What a Small Binder Needs on Archaeal Ribosomal Protein uL5

Our target is large ribosomal subunit protein uL5 from Archaeoglobus fulgidus, and our binder is a 78-residue minibinder. Every structure and every change in binding you'll hear about comes from a computer model's view of the interface, not from a measurement, and whether any of these designs really binds is unknown.

Target sequence: MQAVEMEKKAGNENPMREVVLDKVVINIGVGESGERHKKAYSLLEELVEQKPAITYAKMTIKNFGIRKGEAIGIKVTLRGEKALKFLKDALTVKENRLSRKSIGEGYFAFGIAEHIDLPGVDYDPDVGIFGMDVCVSLKRRGYRVARRRRKKAKIATSHRVTKEDTIRWLESLGVIVE
Starting binder, our first working design: QPFTEEDMRRMVEEMRRTGGGVEVFAQYLSDELFDRFVRYVGEQVDDPDPDNLPSQLGLFTAEQLMVLLEEFLEEESQ

We begin with Glu23Lys + Asp47Met. Predicted affinity after this pair of swaps stands below that of the working design, which stays as it was. In the working design, Glu23, on the binder's helix 2, forms a salt bridge with target Lys94, touches Phe110 and hydrogen-bonds to the backbone of Gly111. Asp47, in a loop, forms a salt bridge with target Lys75. Lys23 keeps none of those contacts and rests on Ser99 instead, while Met47 only grazes Lys75. A likely reason is charge: the target offers lysines near both positions, and the pair gives up two acids and adds a base. The two swaps came together, so we can't divide the blame.

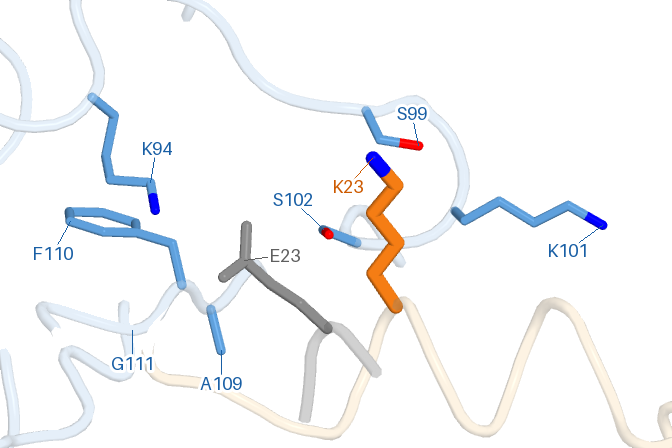
Glu23Lys in close-up, with the old side chain gray, the new one orange and target residues blue, including Lys94, Ser99, Lys101 and Phe110. These views use one predicted model apiece and draw its polar contacts as dashes; some don't hold up in repeat predictions, and the text doesn't count them.

Next, Gln44Asn + Ser55His. The model makes this variant a much weaker binder than the working design, so we don't carry it forward. Gln44, on helix 3, pairs backbone to backbone with target Lys58; Asn44 holds no lasting contact. Ser55, on helix 4, touches Cys135 and hydrogen-bonds through its own backbone to Asn27. His55 reaches Val25 and Cys135 but loses the Asn27 bond, and the whole binder shifts on the target. Histidine is much bulkier than serine, so crowding at 55 may contribute, though nothing here separates it from the change at 44.

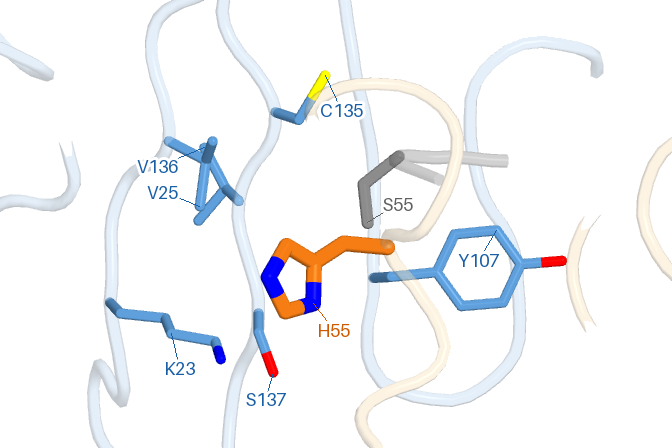
Ser55His, with the old binder laid onto the new pose, near target residues Val25, Tyr107 and Cys135.

Now Asp51Ser + Leu59Phe. If these swaps are engineered into the binder, the model expects the target to find it a more or less unchanged partner, and the working design stands. Asp51, in a loop, has a salt bridge with target Lys23 but also sits near Asp22, a like charge. Ser51 still touches Lys23, without the charge pairing. On helix 4, Leu59 lies against Asn27 and Thr55, and Phe59 keeps both and adds Lys75. Elsewhere Val22 gains contacts while Asp49 loses its own salt bridge with Lys23. Gains and losses may simply cancel.

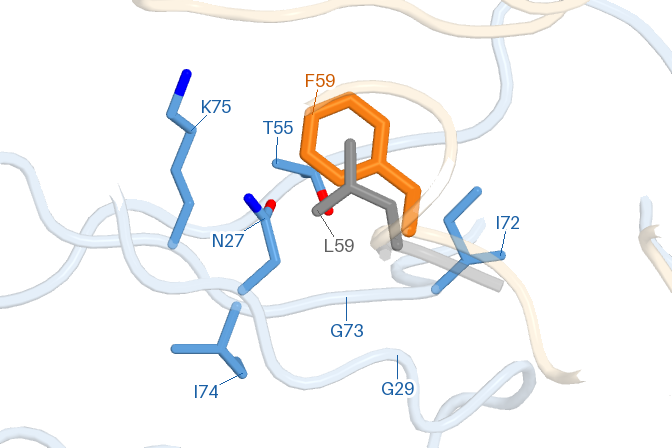
Leu59Phe beside target residues Asn27, Thr55 and Lys75.

Record for Leu68Ile. Predicted outcome: essentially no change in affinity, and the working design stays. Residue 68 is on helix 5, and before and after the swap it only brushes target Ile61. Leucine and isoleucine are both greasy and the same size, so a light contact like this probably has little reason to care which is there.

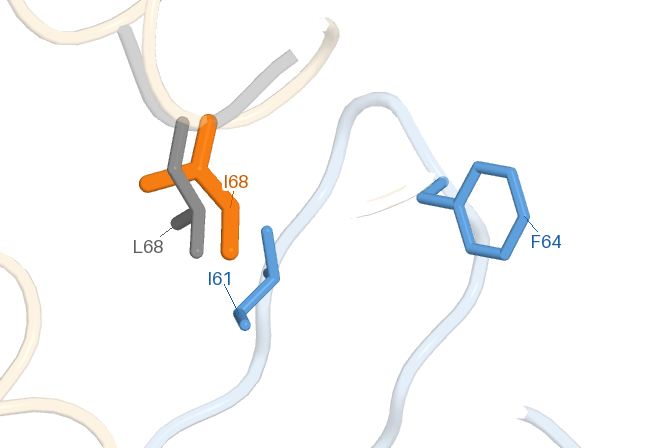
Leu68Ile near target residues Ile61 and Phe64.

Back to helix 2 for Glu23Asp. Predicted affinity after this swap stands about level with that of the working design, which again is kept. Asp23 still touches Phe110, but the shorter acid loses the salt bridge with Lys94 and the hydrogen bond to the Gly111 backbone, and it now sits near a like charge, target Asp133. On paper that looks costly, and the contacts don't explain why it isn't. It does suggest that the Lys94 bridge, taken alone, carries little weight in the prediction.

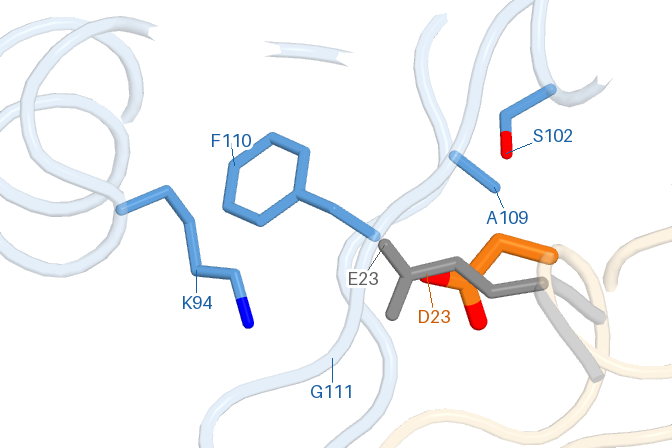
Glu23Asp with target residues Lys94, Phe110 and Gly111.

Two residues earlier, Gly21Pro. This variant is predicted to be a stronger binder than the working design, so Pro21 is carried forward. Gly21, at the start of helix 2, hydrogen-bonds through its backbone to target Asp133. Proline has no backbone NH, and here that bond gives way to direct side-chain contact with Asp133. Glu23 loses its contacts with Lys94, Phe110 and Gly111, while Asp46 and Asn52 each gain a side-chain hydrogen bond to the target's backbone. The contact list doesn't clearly account for the gain. One possibility is that proline, a rigid residue well tolerated in a helix's first turn, steadies this end of the helix.

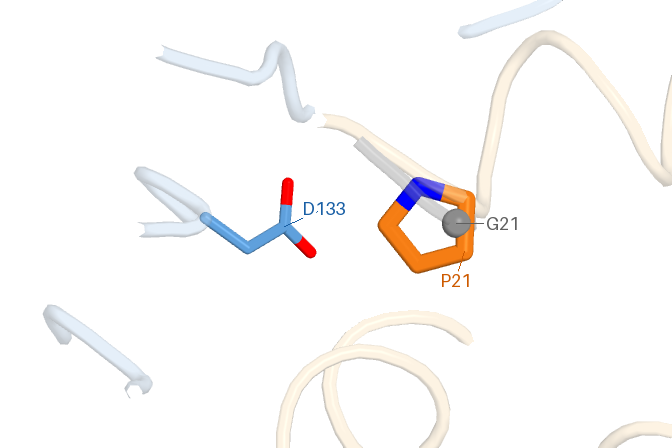
Gly21Pro against target Asp133.

On the new working design we try Asn52Trp + Glu71Leu. If both are engineered in, the predicted result is a looser partner for the target, so neither is kept. Asn52, in the loop before helix 4, touches target Tyr107, and its side chain hydrogen-bonds to the backbones of Phe108 and Val136. Trp52 keeps Tyr107 and adds Cys135, but those hydrogen bonds go. The extra contact may be too small to repay them. Residue 71, on helix 5, is marginal either way: Glu71 grazes Lys62, Leu71 grazes Ile61. The pair isn't separated, so tryptophan can't be blamed alone.

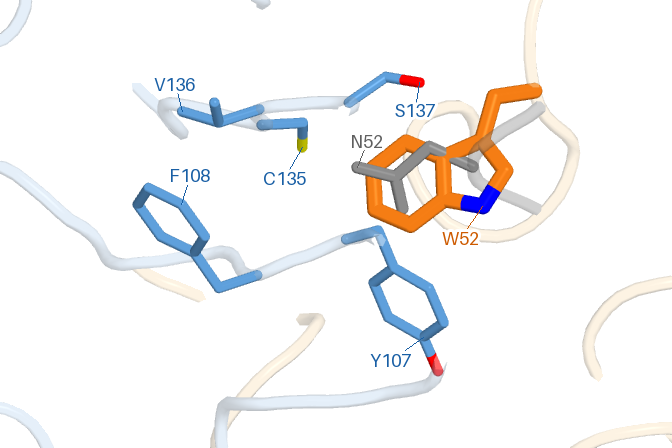
Asn52Trp near target residues Tyr107, Phe108, Cys135 and Val136.

Record for Asp46Phe. Predicted outcome: loss of affinity, and the working design stays. Asp46 is in a loop, paired backbone to backbone with target Tyr56, and its side chain also hydrogen-bonds to that residue's backbone. Phe46 keeps the backbone pairing and spreads over Tyr56, Ala57 and Lys58, but phenylalanine has no polar group to replace the side-chain bond. Asn52 also drops its bond to the Phe108 backbone. The wider greasy contact apparently doesn't make up for the polar losses.

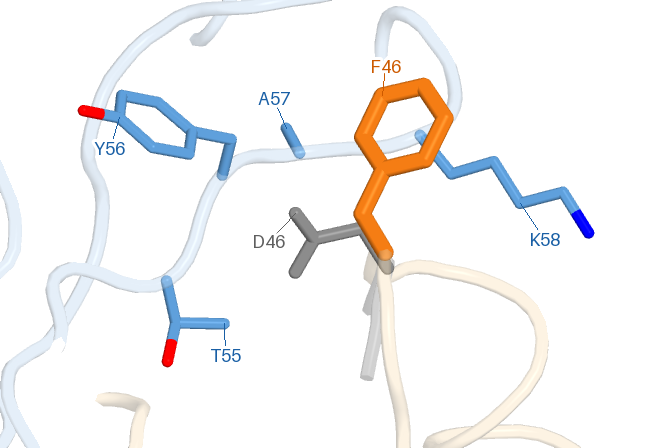
Asp46Phe over target residues Tyr56, Ala57 and Lys58.

Then Asn52Phe + Pro54His. Predicted affinity after this pair stands above that of the working design, and both swaps are carried forward. Asn52 gives up its hydrogen bonds to the Phe108 and Val136 backbones, but Phe52 lies across Lys23, Val25, Tyr107, Cys135, Val136 and Ser137. At the start of helix 4, Pro54 only touches Tyr107; His54 touches it and hydrogen-bonds to it as well. Broad aromatic contact plus one new polar bond is a reasonable explanation, but this variant can't say which swap matters more.

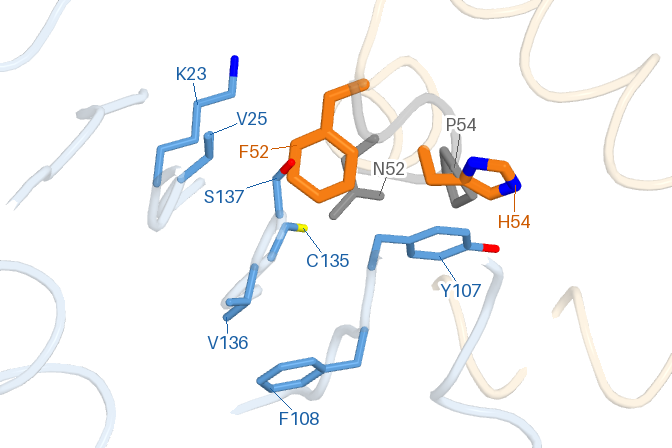
Asn52Phe and Pro54His among target residues Lys23, Val25, Tyr107, Cys135 and Ser137.

So we put asparagine back, Phe52Asn, and leave His54 in place. This variant is predicted to be a weaker binder than the working design, and Phe52 stays. Asn52 now hydrogen-bonds to Ser137, but the contacts Phe52 made with the other five target residues are gone, and so is the bond between His54 and Tyr107. This isolates position 52: with His54 present, the model favors phenylalanine over asparagine, probably for the surface it covers.

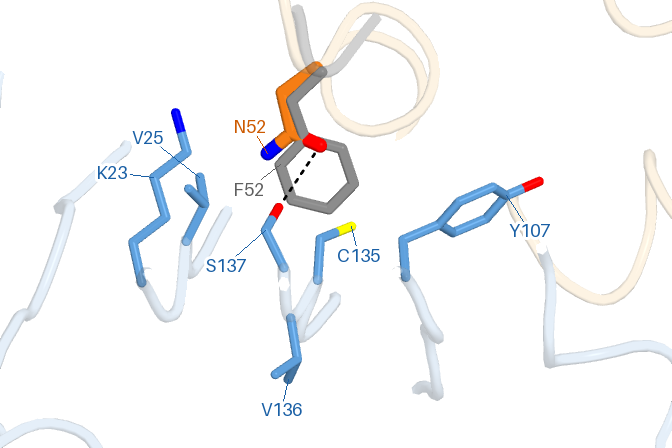
Phe52Asn with target residues Lys23, Val25, Tyr107, Cys135 and Ser137.

Val45Glu + Asp51Gly comes next. With these engineered in, the target is predicted to find the binder a far looser partner, and the working design is kept. Val45, in the loop after helix 3, rests on target Thr55; Glu45 has no lasting contact. Asp51 now has a salt bridge with Arg148, which glycine, lacking a side chain, can't make. The binder shifts, and the backbone pairings of Gln44 with Lys58 and Asp46 with Tyr56 both break. Losing those pairings fits a large drop, but which swap sets it off stays open.

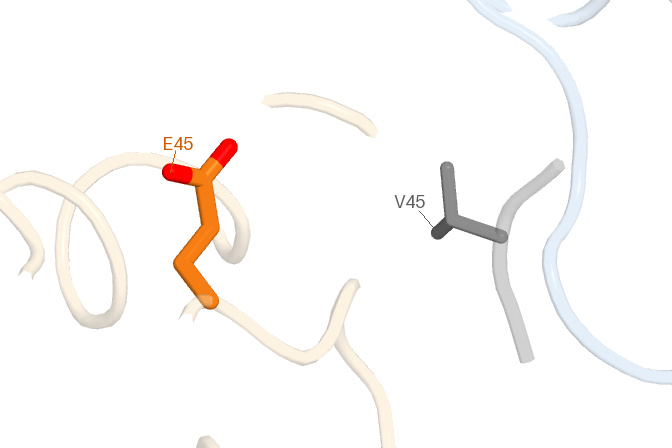
Val45Glu, with the old binder laid onto the new pose and no target residue close enough to be drawn.

Record for Phe52Met. Predicted outcome: loss of affinity, so Phe52 remains. Met52 still reaches Lys23, Val25, Cys135 and Ser137, but it leaves Tyr107 and Val136. Methionine is greasy too, so greasiness alone doesn't seem to be enough; the flat aromatic ring may simply cover this patch better.

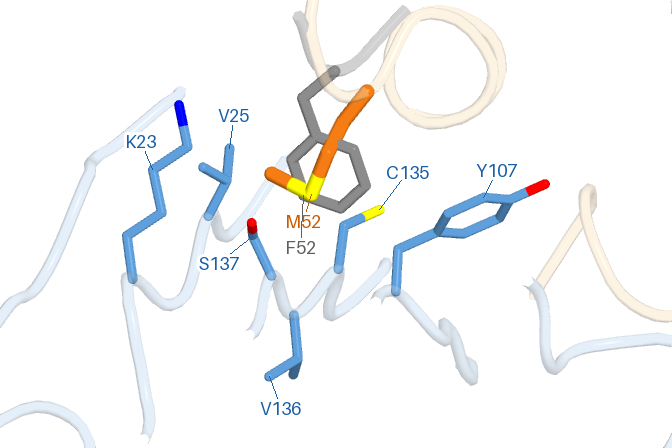
Phe52Met with target residues Val25, Tyr107, Cys135 and Val136.

Now Val45Ile + Asp46Ile. Predicted affinity after this pair stands about level with that of the working design, which is left alone. Ile45 stays on Thr55, much as valine does. Ile46 keeps the backbone pairing with Tyr56 and adds Ala57 and Lys58. Unlike in the earlier test at 46, Asp46 has no side-chain hydrogen bond to lose here, which may be why a greasy residue is tolerated.

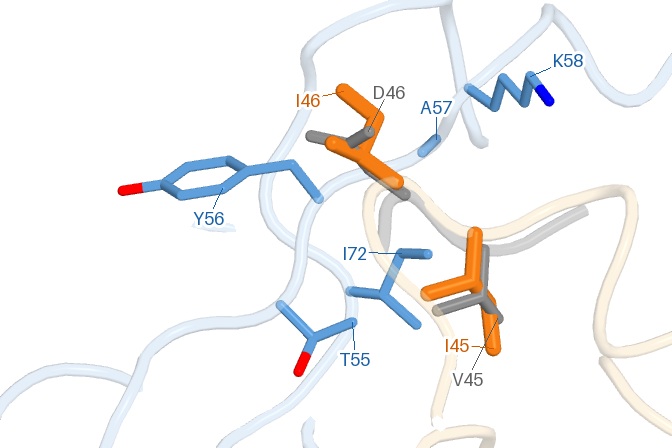
Val45Ile and Asp46Ile near target residues Thr55, Tyr56, Ala57 and Lys58.

One residue back, Gln44His. This variant is predicted to be hardly different from the working design in binding, so Gln44 stays. His44 keeps the backbone pairing with Lys58 and trades side-chain contact with Ile61 for contact with Met59. With the pairing intact, the side chain seems to have some freedom.

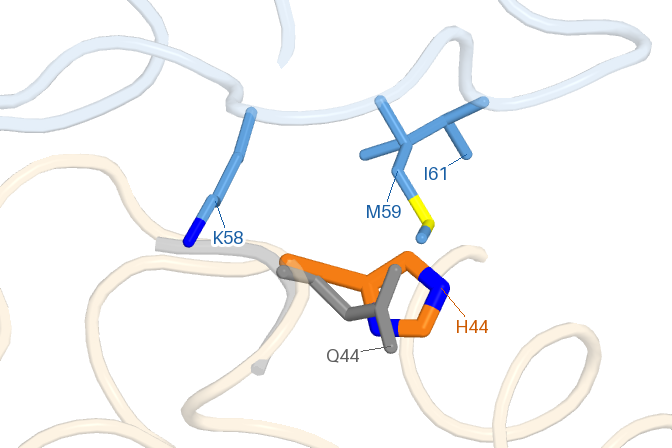
Gln44His beside target residues Lys58, Met59 and Ile61.

And Val45Trp + His54Val. If both are engineered in, the model expects a looser partner for the target, and the working design stands. Trp45 leaves Thr55 for Ala57 and Ile72. Val54 still touches Tyr107 but can't hydrogen-bond through its side chain, so that bond is lost. That loss may contribute, though the tryptophan came with it and the two can't be told apart.

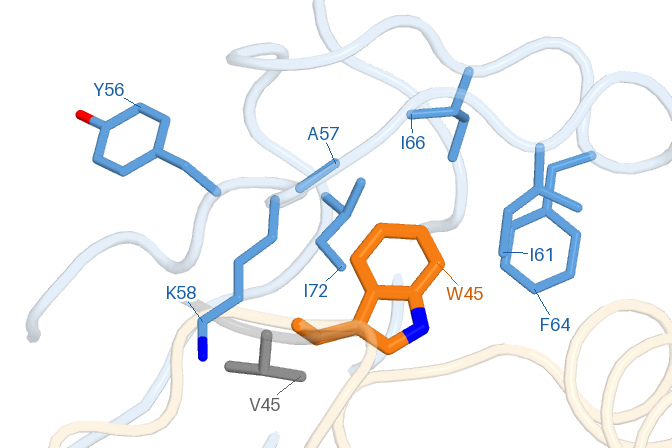
Val45Trp near target residues Ala57 and Ile72.

That was the last variant. The best design overall carries Gly21Pro, Asn52Phe and Pro54His, and its predicted binding is far better than the starting binder's.

Final binder: QPFTEEDMRRMVEEMRRTGGPVEVFAQYLSDELFDRFVRYVGEQVDDPDPDFLHSQLGLFTAEQLMVLLEEFLEEESQ

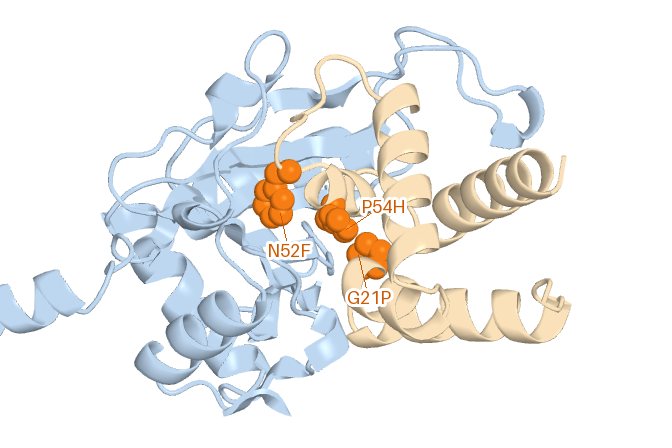
The whole final complex, target pale blue and binder pale orange, with the side chains that differ from the start shown as orange spheres.

So what does this target want, as far as the predictions go? Most clearly, a phenylalanine at 52, spread over the patch from Lys23 and Val25 to Tyr107, Cys135 and Ser137. Asparagine and methionine both fall short there, and tryptophan did too, though only in a pair. At 54, histidine's bond to Tyr107 looks useful but was never tested alone. At 21, proline is favored over glycine, for reasons the contacts leave unclear.

Along 44 to 46, the predictions favor keeping the backbone pairings with Lys58 and Tyr56. Gln or His serves at 44, and a modest greasy residue, Val or Ile, at 45. At 46, Asp is the safe choice: Ile was tolerated alongside Ile45, while Phe lost ground in an earlier background. Both large drops came with pairings lost in this stretch or at Ser55, so keep Ser55 small and be wary of Glu45, remembering that each was tested with a partner.

Around the target's lysines, acids are the sensible default, as with Asp49 against Lys23. At 23, Asp does as well as Glu, while Lys did worse together with Met47. Last, the predictions give little reason to spend effort on Leu68, where isoleucine changes almost nothing.